# Side-chain swaps in a minibinder against a viral glycoside hydrolase

The target was a glycoside hydrolase from a viral metagenome.

Target sequence: MMAKRDEIADLLGIISPLETSIKKHEGFRKKSYLDSLGNPTVGWGHLLSSDTPAGIEYPELVLEEFFRQDVDAAIEDFGRLPLSTKSRKQLLPAQQEVLIEMIFNMGLPKVKRFKKMLGAIERGDTETAAKEMMKSDWAKQVGGRARTLQKKFMGKENDKNKR

Starting binder sequence: MSEREVLNIGVIELSIIPSPQILILLIKGALRAAFERVGARPGEKRRFRLRIIFRDADGELQELTFEGTSSPSELRETAREAYEEYRRRQ

Folding the sequences together gives this model.
């Protein structure tokens, strides 16, 4: 288990840029609140157990560890997408980060429903995959975040300097 | 080999009663922040002392003290060991 996670982190090699992107888009709250579904939430969108009170301020050190834990879970879940090992290895690091960020935002079950996107990735058709990403209800709900992730998936980001 | 240096993290006061998960994550996070502050390498071992205080359900001040040796690569193991030691004292 631990060796598998270290191997996944090495594969992605860019967890820090991934974390930066997620933090940019998730927003941050030190005080727990109820999200739109009534779920207690804190930090960068961290879901607390359903019996946890809202309105409680958490130590930032704990919120950072919640965040790292949630990123690790999303990376692990990326390995559970219905994609062949060949297809996962053929994705560029930036493309892998896009899929991981989508999992962080909406959860593995919802990303698995992107059948046309995932099928395009399996065929190596990145243009179709990016187009299908934008046809989703998720893309409509998150707006600019989806466009930013689409550009990143296609390699059209302006910031292509060092990694 | 590695020299023993002390990470003095000091006292962290909580406004909540820590659950087991919160305590483990706080210890891990405090150590991580301290190692980052000193620019430690992943395998660089340091001795540490961490104090956590909070008020329990009766309003009484509780203080937990954790001491040991850790490195940036051992944070998870260290936090778990510290929690197990705390649990044994309960």
């Amino acid at each position: 288990m631990m060796a598998k996670r270290d191997e996944i982190a090495d594969l992605l090699g860019i967890i820090s840029p991934l974390e930066t992107s997620i933090k940019k888009h998730e927003g941050f709250r030190k005080k727990s609140y109820l999200d739109s579904l009534g779920n207690p939430t804190v930090g960068w969108g961290h879901l607390l157990s359903s019996d946890t009170p809202a309105g409680i301020e958490y130590p930032e050190l704990v919120l950072e560890e919640f965040f790292r834990q949630d990123v690790d879970a999303a990376i692990e879940d990326f390995g559970r997408l219905p994609l062949s090992t060949k297809s996962r290895k053929q994705l560029l690091p930036a493309q892998q980060e896009v899929l991981i960020e989508m999992i962080f935002n909406m959860g593995l079950p919802k990303v698995k429903r992107f059948k046309k996107m995932l099928g395009a990735i399996e065929r190596g058709d990145t243009e179709t995959a990016a187009k299908e990403m934008m046809k989703s209800d998720w893309a409509k709900q998150v707006g600019g975040r989806a466009r930013t992730l689409q550009k990143k998936f296609m390699g059209k980001e302006n910031d292509k300097n060092k990694r | 080999m590695s020299e023993r240096e002390v990470l003095n993290i000091g006292v962290i006061e909580l406004s909540i009663i820590p659950s087991p998960q919160i305590l483990i994550l706080l210890i891990k996070g405090a150590l991580r922040a301290a190692f980052e502050r000193v620019g430690a390498r992943p395998g660089e071992k340091r001795r540490f002392r961490l104090r956590i205080i909070f008020r329990d359900a009766d309003g009484e001040l509780q203080e937990l003290t954790f001491e040991g040796t850790s490195s940036p690569s051992e944070l998870r193991e260290t936090a778990r060991e510290a929690y197990e030691e705390y649990r044994r004292r309960q």

All structures and binding effects described here were predicted computationally, and none was measured.

(1) Predicted binding to the target, given L25V, dropped. In the starting design, L25 of binder helix 1 lay against target V62 and F66. The shorter valine kept V62 and met target E65 but no longer reached F66, while binder I16 picked up target I56. Leucine's reach to the aromatic ring probably mattered more than either new contact. The starting design remained the parent sequence.

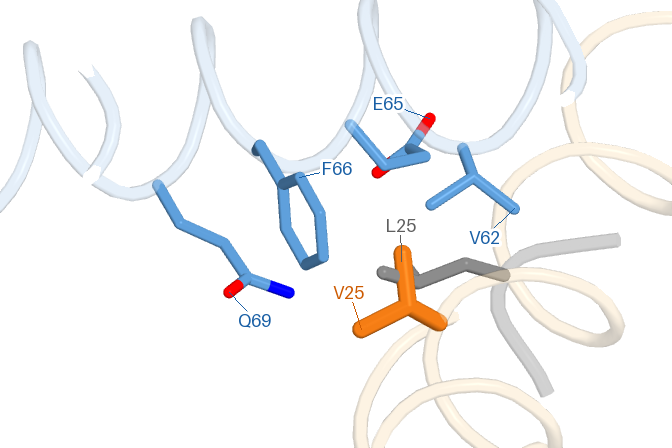
The L25V swap near target V62, E65, F66 and Q69, with the old side chain in gray, the new one in orange and target residues in blue. These views use one predicted model apiece and draw its polar contacts as dashes; a bond that most other predictions lack is treated as absent in the text.

(2) What A30Y + R76Y produced was much weaker predicted binding. Binder A30, in helix 1, had only grazed target L61, and R76, in helix 2, had made no consistent target contact. The mutant could not be placed reliably on the target, so its contacts were unknown. A bulky ring at position 30 may have crowded the interface, but neither swap was tested alone. Both were discarded.

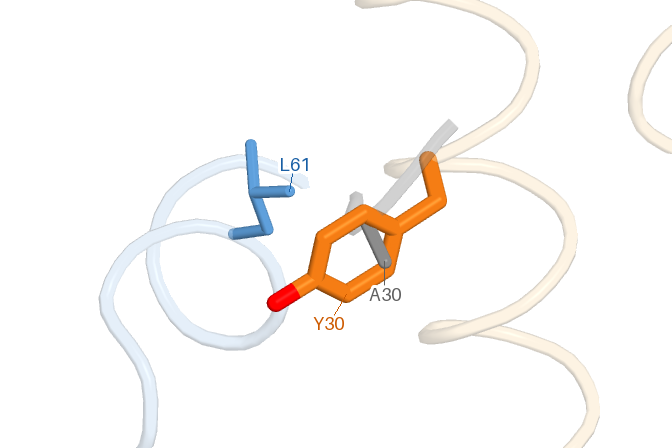
The A30Y swap, shown with target L61.

(3) Introducing I22A + A30W sharply lowered computed binding. Binder I22, in helix 1, had rested on target Y58 and V62. Alanine removed most of that hydrophobic side chain, while tryptophan added considerable bulk at position 30. Either could have spoiled the fit, and the modelled complex was too uncertain to distinguish them. The parent sequence was retained.

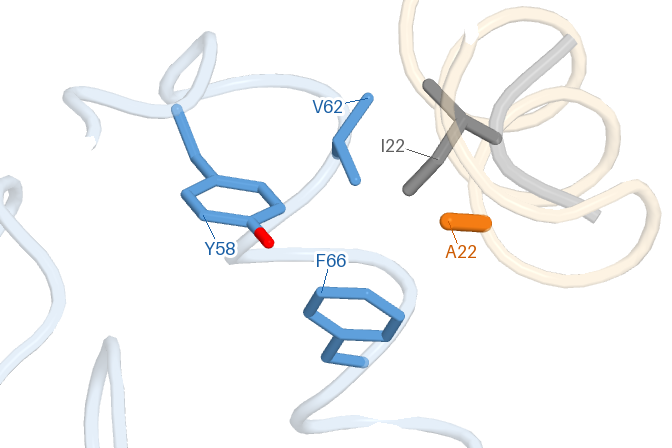
The I22A swap, with the mutant laid onto the earlier design's pose beside target Y58, V62 and F66.

(4) With P18Q, predicted binding rose substantially. The proline, in a binder loop, had no lasting contact with the target, whereas glutamine packed against target I56. The binder also shifted, bringing its V11 onto target L61, its E13 onto target P59 and its R32 into packing contact with target E65. The longer side chain, together with a backbone freed from the proline ring, plausibly let the binder settle more fully against this surface. This mutant became the parent sequence.

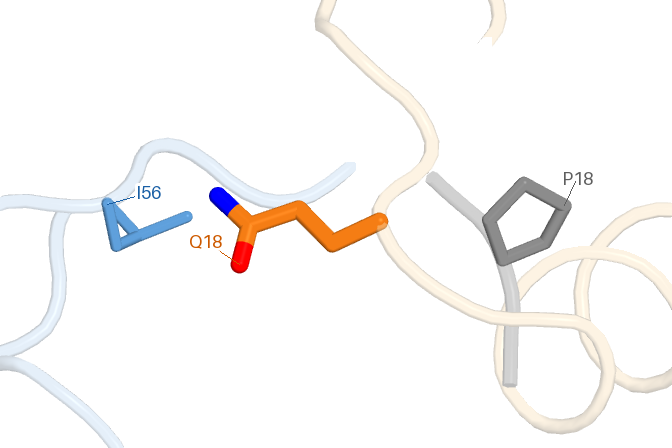
The P18Q swap, shown with target I56.

(5) A30M produced weaker modelled binding. Like alanine, methionine only brushed target L61, so the added hydrophobic length brought no real packing. Two contacts acquired with P18Q also disappeared: binder V11 against target L61, and the packing of binder R32 against target E65. A larger residue here seemed to disturb how the binder was seated, and alanine was kept.

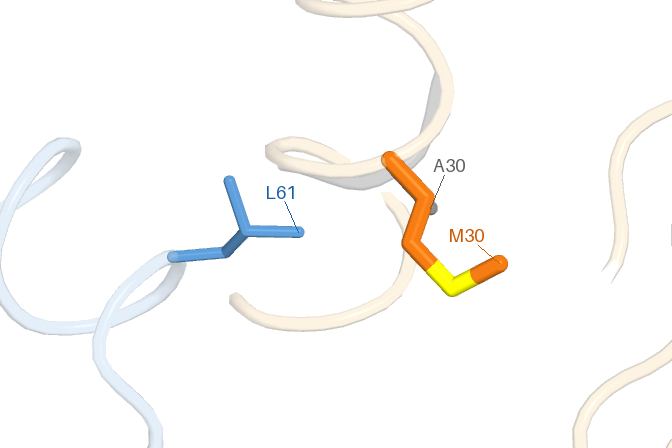
The A30M swap beside target L61, with the old binder laid onto the new pose.

(6) Introducing I22L lowered predicted binding. Isoleucine had spanned target Y58 and V62, but leucine touched only Y58, and binder L26 also lost V62. Because the two side chains are equal in size, the result pointed to shape, with isoleucine's branch near the backbone apparently fitting this hydrophobic patch better. The swap was not adopted.

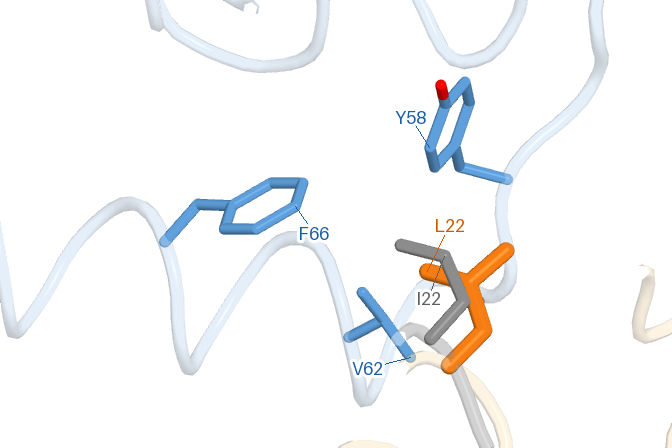
The I22L swap, shown with target Y58, V62 and F66.

(7) Computed binding, given I22V + R32Y, fell. Valine kept target V62 but lost Y58. Binder R32, in helix 1, had packed against target E65 and R68 and formed a salt bridge with E65; tyrosine retained only the R68 packing. The salt bridge from binder E36 to target R68 was lost too. Both hydrophobic coverage and charge pairing thus diminished, in effects this mutant could not separate. Neither swap was kept.

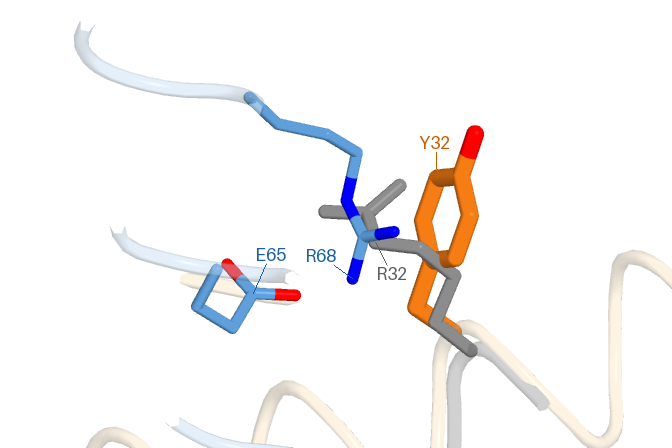
The R32Y swap, shown with target E65 and R68.

(8) What E13R produced was far weaker predicted binding. Glutamate, on binder strand 1, had lain against target P59, which arginine scarcely reached. No salt bridge had been seen for E13, so the contacts did not fully explain a loss this large, although the charge reversal may have contributed. The parent sequence kept E13.

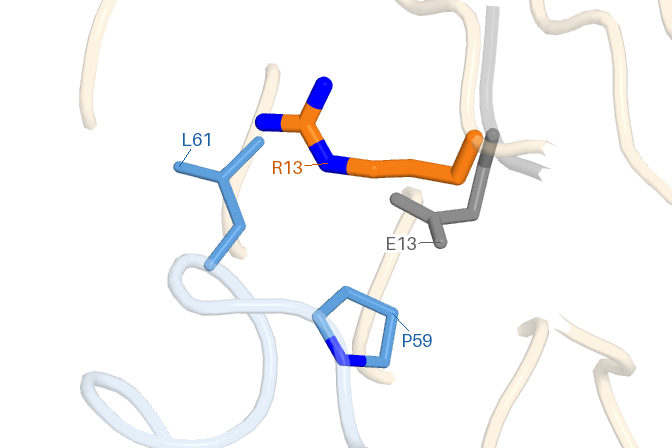
The E13R swap, shown with target P59 and L61.

(9) Introducing L14Q + S70A raised predicted binding. Binder loop residue L14 had touched target P59 in the starting design but no longer did so consistently in the parent sequence. Q14 made no stable target contact either, nor did position 70, on binder strand 3, before or after the swap. Binder L26 lost target V62, and binder R32 lost its packing against target E65 while keeping the salt bridge. The contacts did not account for the gain, and neither swap could be credited alone. Both joined P18Q in the parent sequence.

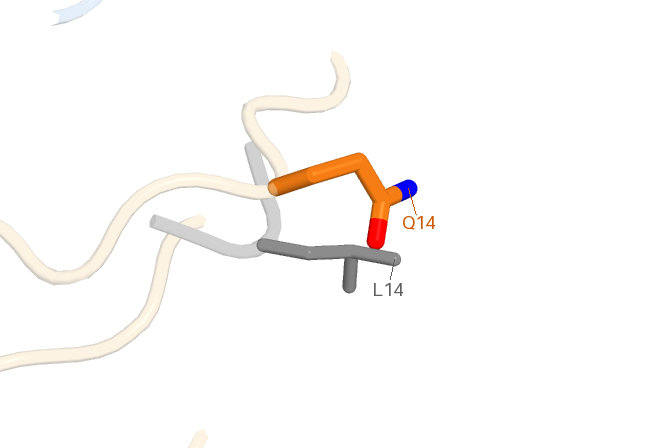
The L14Q swap, with no target residue near enough to be drawn.

(10) Modelled binding, given I17V + R32K, dropped steeply. Binder loop residue I17 had packed against target P59, and the shorter valine lost that contact, although binder S15 gained one with target E57. Lysine reproduced arginine's contacts, including the salt bridge with target E65. The loss at P59 was the more visible defect, but a cost from replacing arginine's broad charged group could not be excluded. The mutant was set aside.

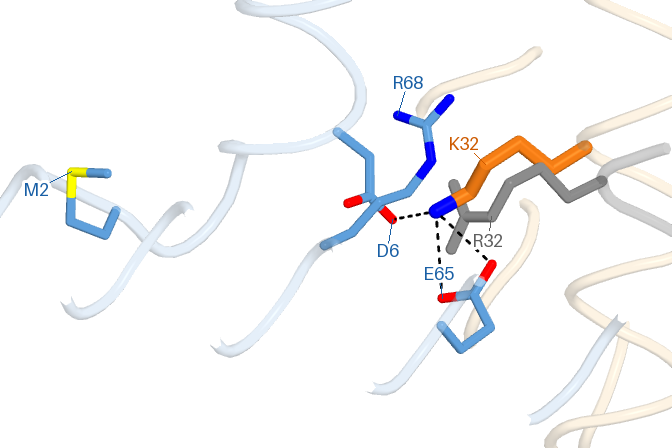
The R32K swap, shown with target M2, D6, E65 and R68.

(11) S15I + I22L yielded weaker predicted binding. In the binder loop, isoleucine at position 15 kept serine's contact with target P59 and added E57, while binder L25 gained target E65. However, L22 again missed target V62, binder I17 left target P59, and binder Q18 left target I56. I22L had already been unfavorable alone, and the loop changes may have added to its cost. The parent sequence was unchanged.

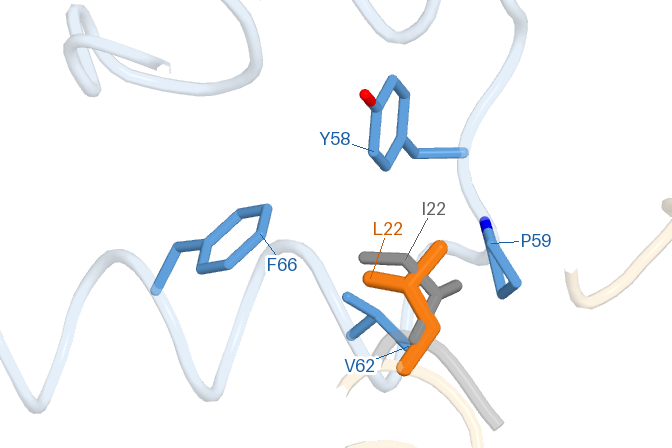
The I22L swap, shown with target Y58, P59, V62 and F66.

(12) Introducing R32K + R76M greatly lowered computed binding. This time lysine gave up the salt bridge with target E65 and hydrogen-bonded to the backbone of target D10, while remaining against the like-charged target R68. Binder position 76 had no persistent target contact with either side chain. Both mutants carrying R32K had fared very poorly, suggesting that positive charge alone was insufficient, although an indirect effect of R76M remained possible. Neither swap was carried forward.

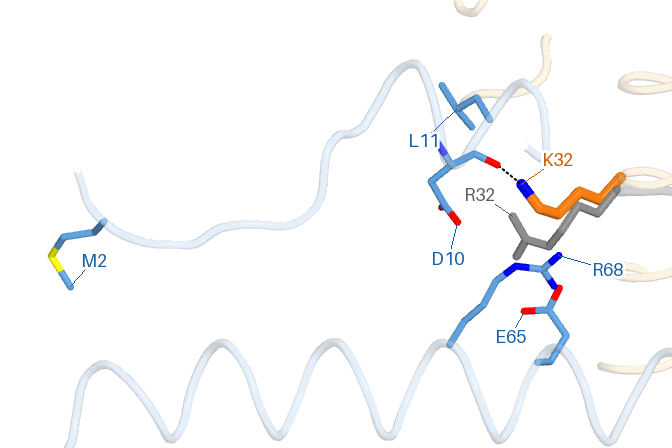
The R32K swap, shown with target M2, D10, L11, E65 and R68.

(13) With R32Y alone, predicted binding declined. Tyrosine still lay against target R68 and removed the close approach of two positive charges, but it could not form the salt bridge with target E65. That pairing was apparently worth more than the relief from repulsion, and arginine was retained.

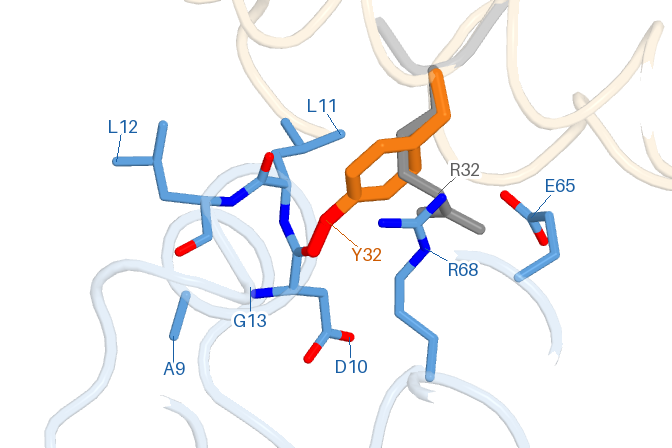
The R32Y swap, shown with target A9 through G13, E65 and R68.

(14) What S15V produced was essentially unaltered predicted binding. Serine had contacted only target P59, whereas valine covered E57, Y58 and P59. Binder I17 lost its own contact with P59, as it had in the mutant carrying S15I, so the gains may simply have been offset. The parent sequence kept serine.

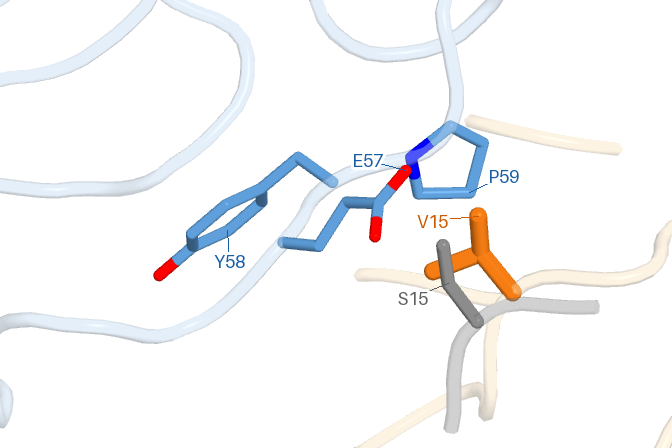
The S15V swap, shown with target E57, Y58 and P59.

(15) Introducing Q18L + T65D lowered modelled binding. Leucine at binder position 18 packed against target P59 in place of I56, and binder L26 regained target V62. Binder position 65, on strand 3, had no regular target contact as either threonine or aspartate. Losing I56 was a plausible cause, consistent with the P18Q result, but the added charge was not tested separately. Both swaps were rejected.

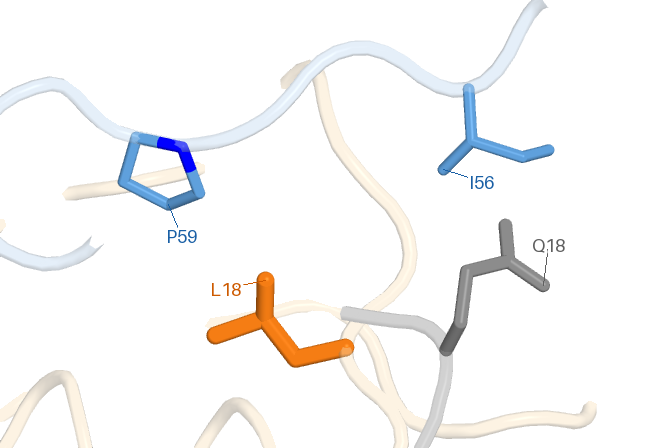
The Q18L swap, shown with target I56 and P59.

The best design was mutant 9, which carried L14Q + P18Q + S70A. It was predicted to bind far better than the starting design, and its interface was modelled with confidence.

Final binder sequence: MSEREVLNIGVIEQSIIQSPQILILLIKGALRAAFERVGARPGEKRRFRLRIIFRDADGELQELTFEGTASPSELRETAREAYEEYRRRQ

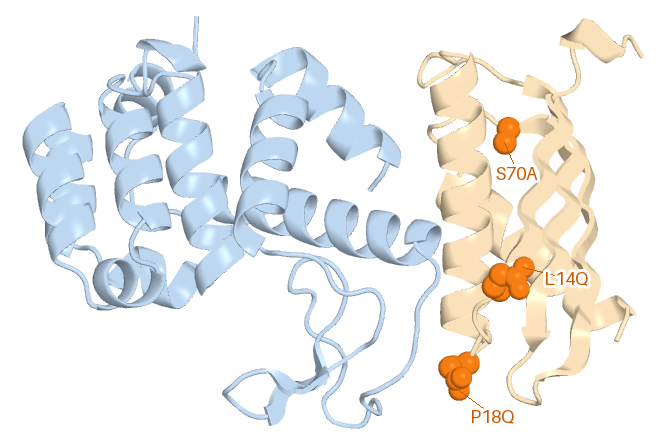
The whole final complex, with the target in pale blue, the binder in pale orange and side chains that differ from the start as orange spheres.

Overall, the predictions favored a binder that covered both the target loop from I56 to P59 and the helix following it. Binder E13, S15 and I17 gathered around target P59, and Q18, the only swap shown to help by itself, reached target I56. Binder helix 1 supplied aliphatic side chains: I22 across target Y58 and V62, L25 across V62 and F66, and L26 against P59 and L61. Complementary charges completed the interface, with binder K28 and R32 pairing with target E65 and binder E36 with target R68, although L26, K28 and E36 were never varied.

The predictions disfavored shortening or reshaping binder residues 22 and 25, enlarging A30, placing arginine at position 13 and replacing R32. Paired swaps suggested, less firmly, keeping I17 and Q18. Extra hydrophobic bulk at position 15, which added contacts at its neighbors' expense, offered no evident benefit to predicted binding.